The binder, a nanobody, covered a largely hydrophobic surface of the ribonuclease VapC, where side chains from several helices lie beside a loop with exposed backbone. All structures and binding outcomes described here were computed, and none was measured.

Target sequence: MYILDTNVISAVRRPDRAPKVAAWLRGKAEQDLFLSVITLGEIERGIRLQDPRDPDFARDLRVWLDRTVLMFSDRLLPFEAEDARIWGQLSAAIGHNGADLMIAASALRHGATVVTGNVSDFAPTGAMLENPF

Starting nanobody: QVQLQESGGGLVQAGGSLRLSCTYSGQTSSIVAMGWFRQAPGKERETVATISVITGIPQYADAVKGRFTISRDNAKDTVYLEMNSLKPEDTAVYYCASLSKYSTTGEYDNWGQGTQVTVSS

Numbering is sequential along each chain and follows no antibody scheme. Initially, the binder's CDR2 residues Ile54, Thr55 and Ile57 covered a helical patch comprising target Ile86, Leu90, Ala93, Ile94 and Leu108. Binder Val32, Thr47, Ser52 and Gln59 met the target stretch from Pro124 to Met128. Each candidate was built from and compared with the baseline, the best design up to that point.

## Candidate 1

In CDR2, isoleucine 54 was changed to glutamate and isoleucine 57 to phenylalanine. The first had rested against target Leu90, Ala93 and Ile94, the second against Ile86 and Leu108. The result was a large predicted loss, with no reliable binding pose. Charge on a nonpolar patch or an oversized ring could have been responsible.

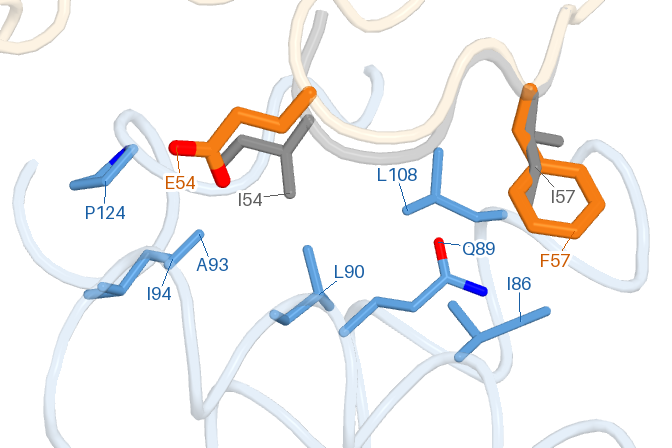
Isoleucine 54 to glutamate and isoleucine 57 to phenylalanine, overlaid on the earlier pose near target Ile86, Leu90 and Leu108, with old side chains gray, new ones orange and target residues blue. Here and below, any dashes link polar atoms that lie close in one sampled model; the text goes by what most predictions agree on, which may be fewer bonds.

## Candidate 2

Threonine 55 to valine was paired with glutamine 59 to serine, both in CDR2. The threonine had contacted target Leu90, while the glutamine had touched target Leu108 and Met128 and hydrogen-bonded to the backbone of Ala112 and Met128. This candidate was expected to be a stronger binder and became the baseline.

The valine reached target Gln89 as well as Leu90, whereas the serine only grazed Gly111 and Met128. Binder Val32 and Leu99 gained contact with target Gly126, and binder Ser52 lost its hydrogen bond to the target Thr125 backbone. Exchanging a hydroxyl for a methyl may have suited the helical patch, or the shorter serine may have allowed a closer approach.

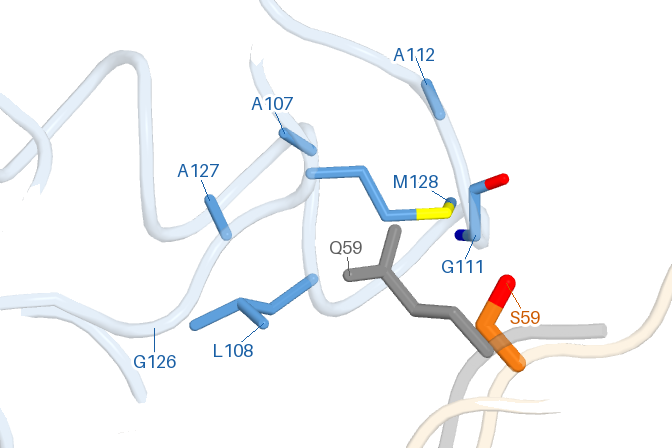
Glutamine 59 to serine, with target Leu108, Gly111, Ala112 and Met128.

## Candidate 3

Isoleucine 57, which lay against target Ile86 and Leu108, was changed to leucine, and CDR3 lysine 101, which brushed target Ala123 and Pro124, to methionine. Predicted binding was essentially unchanged, and the baseline was kept. Both new residues retained the old partners, with small contact changes elsewhere, suggesting that position 57 accepted another aliphatic side chain of equal size.

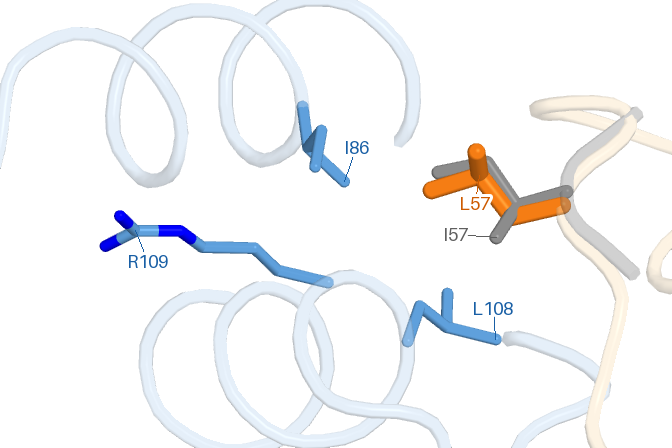
Isoleucine 57 to leucine, beside target Ile86, Leu108 and Arg109.

## Candidate 4

The replacement of threonine 105 with methionine altered a CDR3 residue that had only grazed target Val119. A weaker binder was expected, and it was set aside. Methionine made the same marginal contact, while binder Leu99 parted from target Gly126. Candidate 3 had lost that contact without penalty, so the cause remained unclear.

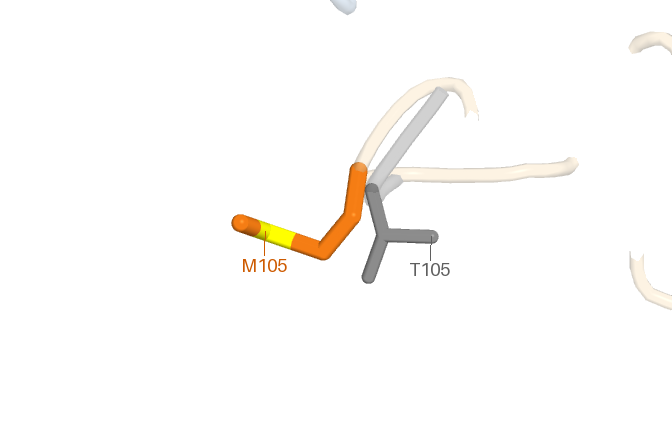
Threonine 105 to methionine, with the old binder superposed on the new pose and no target residue near enough to draw.

## Candidate 5

Glycine 56 was changed to asparagine in CDR2, and aspartate 109 to glutamate in CDR3. Neither had made steady contact with the target. The pair gave a predicted gain and was carried forward.

The new residues also lacked steady contacts. However, binder Ser52 regained its bond to the target Thr125 backbone and met Gly126, and binder Ser59 settled against target Met128. Binder Ile54 drew back from target Ala93 and Ile94, and binder Leu99 from target Gly126. An indirect effect on loop shape was plausible, from either replacement.

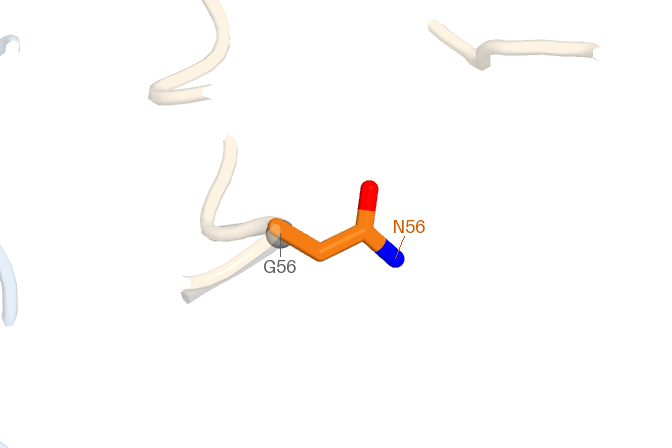
Glycine 56 to asparagine, with no target residue close enough to show.

## Candidate 6

Serine 52 to phenylalanine was combined with isoleucine 54 to threonine. The serine had bonded to the target Thr125 backbone and touched Gly126, while the isoleucine had lightly contacted target Leu90, Ala93, Pro124 and Thr125. The candidate was expected to be a much weaker binder and was dropped. No dependable pose emerged. Phenylalanine removed a hydroxyl and may have crowded the target loop, while threonine offered the helix less nonpolar surface.

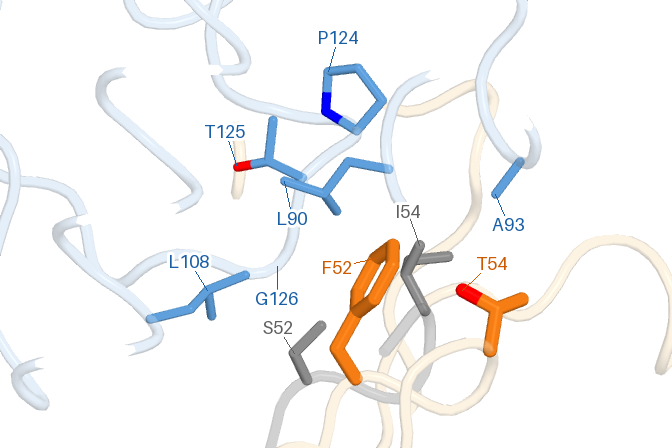
Serine 52 to phenylalanine and isoleucine 54 to threonine, near target Leu90, Ala93, Thr125 and Gly126.

## Candidate 7

CDR1 valine 32, which sat against target Pro124 and Gly126, was changed to leucine, and valine 55, against target Gln89 and Leu90, to glutamine. A large predicted loss left the baseline in place. The nanobody could not be placed with confidence, perhaps because one or both sites were too tight for a longer side chain.

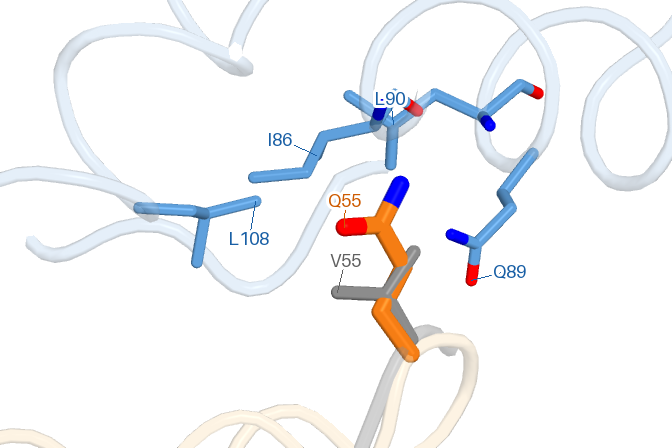
Valine 55 to glutamine, overlaid on the earlier pose beside target Ile86, Gln89, Leu90 and Leu108.

## Candidate 8

Alanine 33, a CDR1 residue touching target Gly126, was changed to valine. This candidate was expected to be a much stronger binder and became the baseline.

The valine contacted target Pro124 as well as Gly126, and the pose shifted. Binder Thr50 now hydrogen-bonded to the target Gly126 backbone, binder Thr47 met target Met128, and binder Ile54 reached target Gln89. Binder Val32 and Ser52 lost contact with target Gly126, and the serine's bond to target Thr125 disappeared. The two added methyl groups probably filled space beside the proline and favored a different seating of the nanobody.

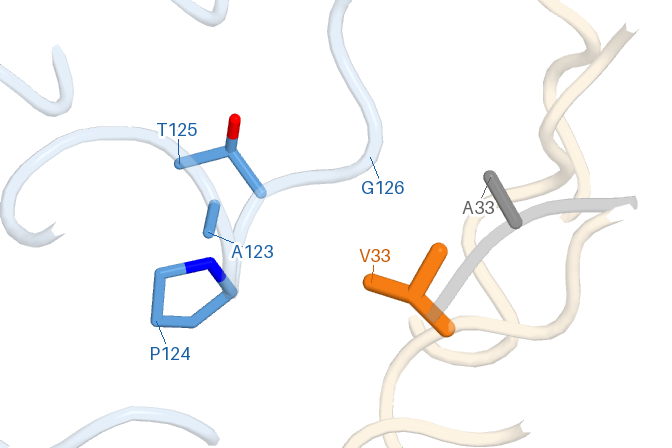
Alanine 33 to valine, with target Ala123, Pro124, Thr125 and Gly126.

## Candidate 9

Threonine 105, now skimming target Ser120, was changed to glutamate. Neither gain nor loss was predicted, and the baseline stood. Glutamate touched the same serine just as lightly, and its charge presumably stayed in solvent.

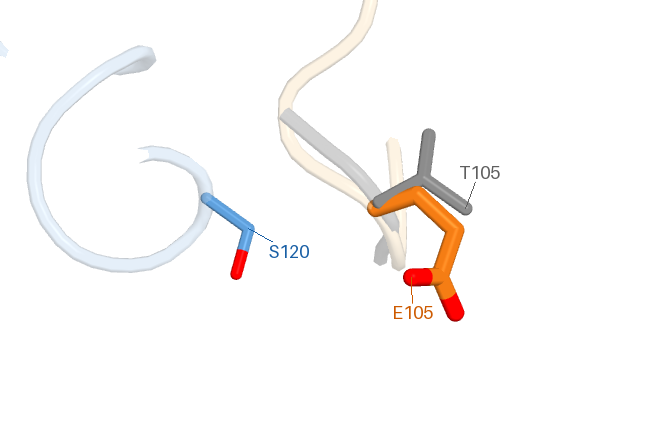
Threonine 105 to glutamate, near target Ser120.

## Candidate 10

Valine 33 to leucine accompanied valine 55 to glutamine. The former valine had contacted target Pro124 and Gly126, the latter Ile86 and Gln89. The predicted loss was large, and the pair was discarded. No convincing pose was found. Leucine may have exceeded the room beside the target loop, but the glutamine, shared with candidate 7, could equally have been the cause.

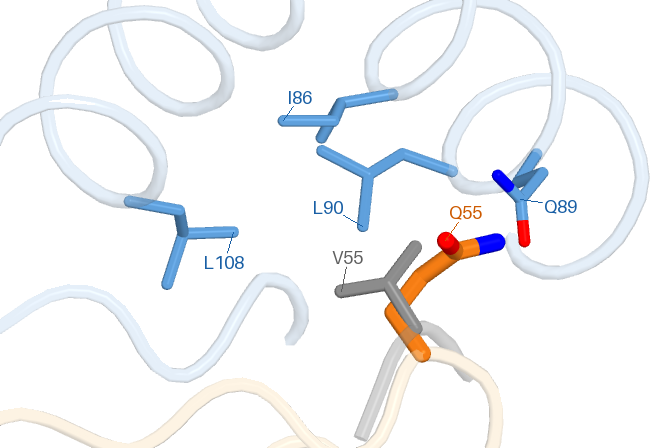
Valine 55 to glutamine, superposed on the earlier pose with target Ile86, Gln89, Leu90 and Leu108.

## Candidate 11

Threonine 105, in marginal contact with target Ser120, was changed to asparagine. Binding was expected to stay about level, so threonine was retained. The amide likewise only brushed that serine, consistent with a position at the rim of the interface.

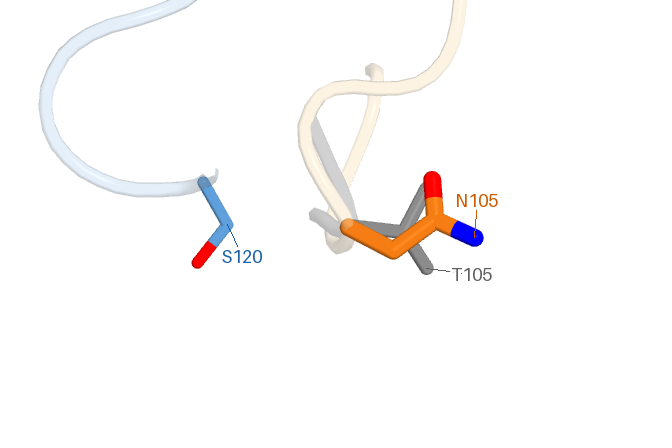
Threonine 105 to asparagine, beside target Ser120.

## Candidate 12

The replacements were serine 59 to alanine and threonine 105 to valine. The serine had hydrogen-bonded to the target Gly126 backbone and touched Ala127 and Met128, while the threonine had grazed target Ser120. Little change in binding was predicted, and neither was kept.

Alanine retained only target Met128, the new valine stayed peripheral, and binder Val55 lost target Ile86. The serine's hydrogen bond therefore appeared dispensable.

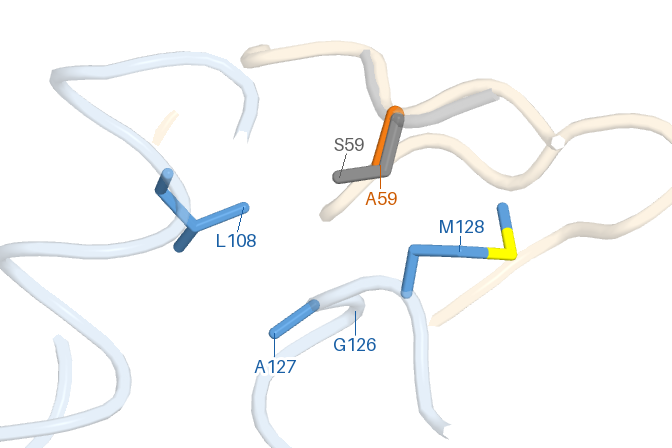
Serine 59 to alanine, with target Gly126, Ala127 and Met128.

## Candidate 13

Serine 59, with its backbone bond to target Gly126 and contacts with Ala127 and Met128, was changed to threonine. A much weaker binder was expected, and serine stayed. Threonine preserved all these interactions, so the contacts did not explain the loss. Its branch close to the backbone may have been awkward where serine and alanine both fitted.

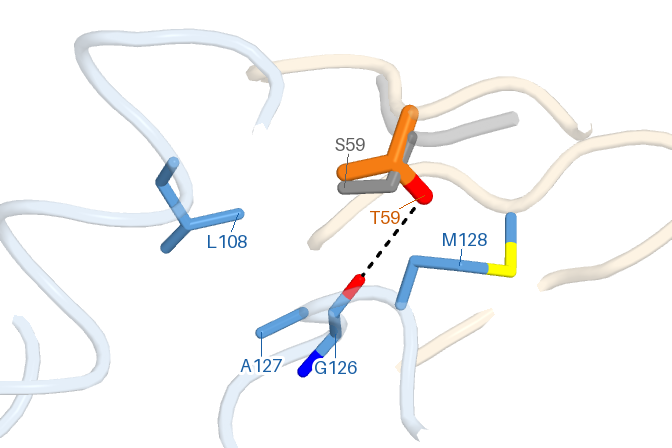
Serine 59 to threonine, alongside target Leu108, Gly126, Ala127 and Met128.

## Candidate 14

Valine 55, lying against target Ile86 and Gln89, was changed to arginine. This brought a large predicted loss and was not adopted. The complex had no trustworthy pose, probably because a long, charged side chain was hard to accommodate on the mostly nonpolar helix face.

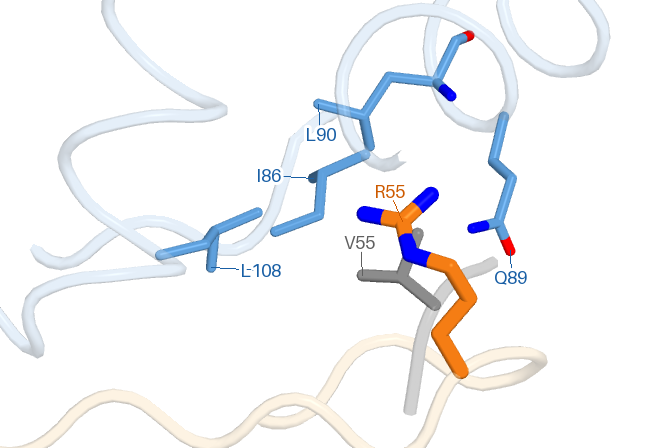
Valine 55 to arginine, overlaid on the earlier pose near target Ile86, Gln89, Leu90 and Leu108.

## Candidate 15

CDR2 threonine 50, hydrogen-bonded to the target Gly126 backbone, was changed to isoleucine. Predicted binding roughly matched the baseline, which was retained. Isoleucine lost the bond but lay against target Gly126 and Met128, while binder Val55 left target Ile86. The new nonpolar contact may have offset these losses.

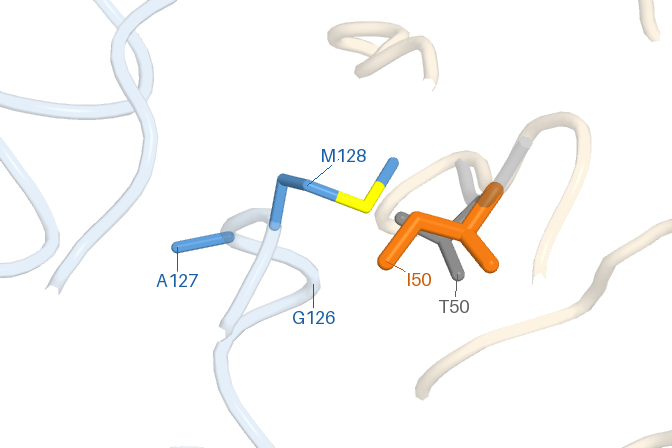
Threonine 50 to isoleucine, with target Gly126, Ala127 and Met128.

## Candidate 16

Threonine 105, at the edge of target Ser120, was changed to arginine. No appreciable gain or loss was predicted, and the baseline remained. Arginine also made only glancing contact there, suggesting indifference to charge of either sign.

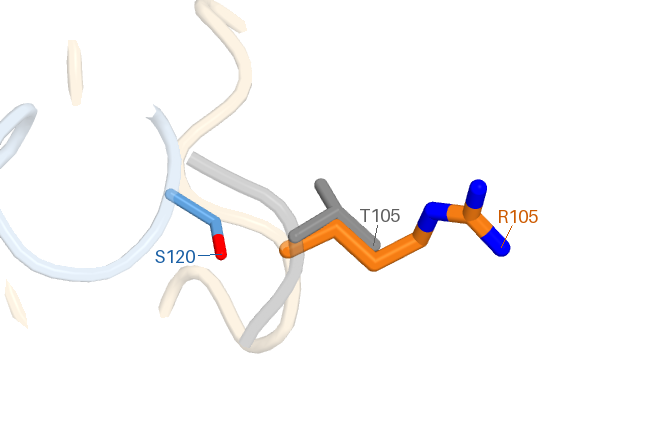
Threonine 105 to arginine, near target Ser120.

## What the predictions favored

The best design was candidate 8, which had a confidently modelled interface and was expected to be a much stronger binder than the starting nanobody. It carried alanine 33 to valine, threonine 55 to valine, glycine 56 to asparagine, glutamine 59 to serine and aspartate 109 to glutamate.

Final sequence: QVQLQESGGGLVQAGGSLRLSCTYSGQTSSIVVMGWFRQAPGKERETVATISVIVNIPSYADAVKGRFTISRDNAKDTVYLEMNSLKPEDTAVYYCASLSKYSTTGEYENWGQGTQVTVSS

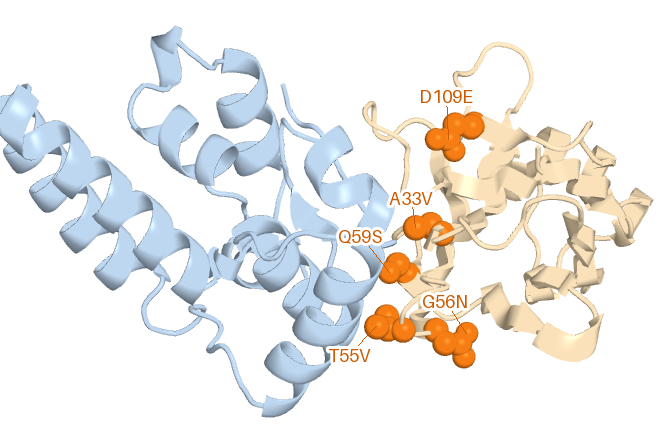
The final complex, with the target pale blue, the binder pale orange and side chains that differ from the start as orange spheres.

The predictions favored aliphatic side chains on two adjoining target surfaces. Binder Ile54, Val55 and Ile57 covered the helical patch, with leucine tolerated at 57. Binder Val32, Val33 and Leu99 gathered around target Pro124, and valine at 33 gave the only predicted gain traceable to one replacement. Along target Gly126 to Met128, binder position 59 suited small, unbranched serine or alanine, while position 50 accepted threonine or isoleucine. In the framework, which was never varied, Thr47 contacted target Met128, Asp62 hydrogen-bonded to target Tyr2, and Lys65 to the target Gly111 backbone.

The predictions argued against arginine at binder position 55, threonine at 59 and methionine at 105, a position where nothing tried helped. Leucine at 32 or 33, phenylalanine at 52 or 57, glutamate or threonine at 54 and glutamine at 55 were also suspect, although each was tested only in a pair. Overall, the models favored compact nonpolar side chains at the center of this site, without added charge or large rings.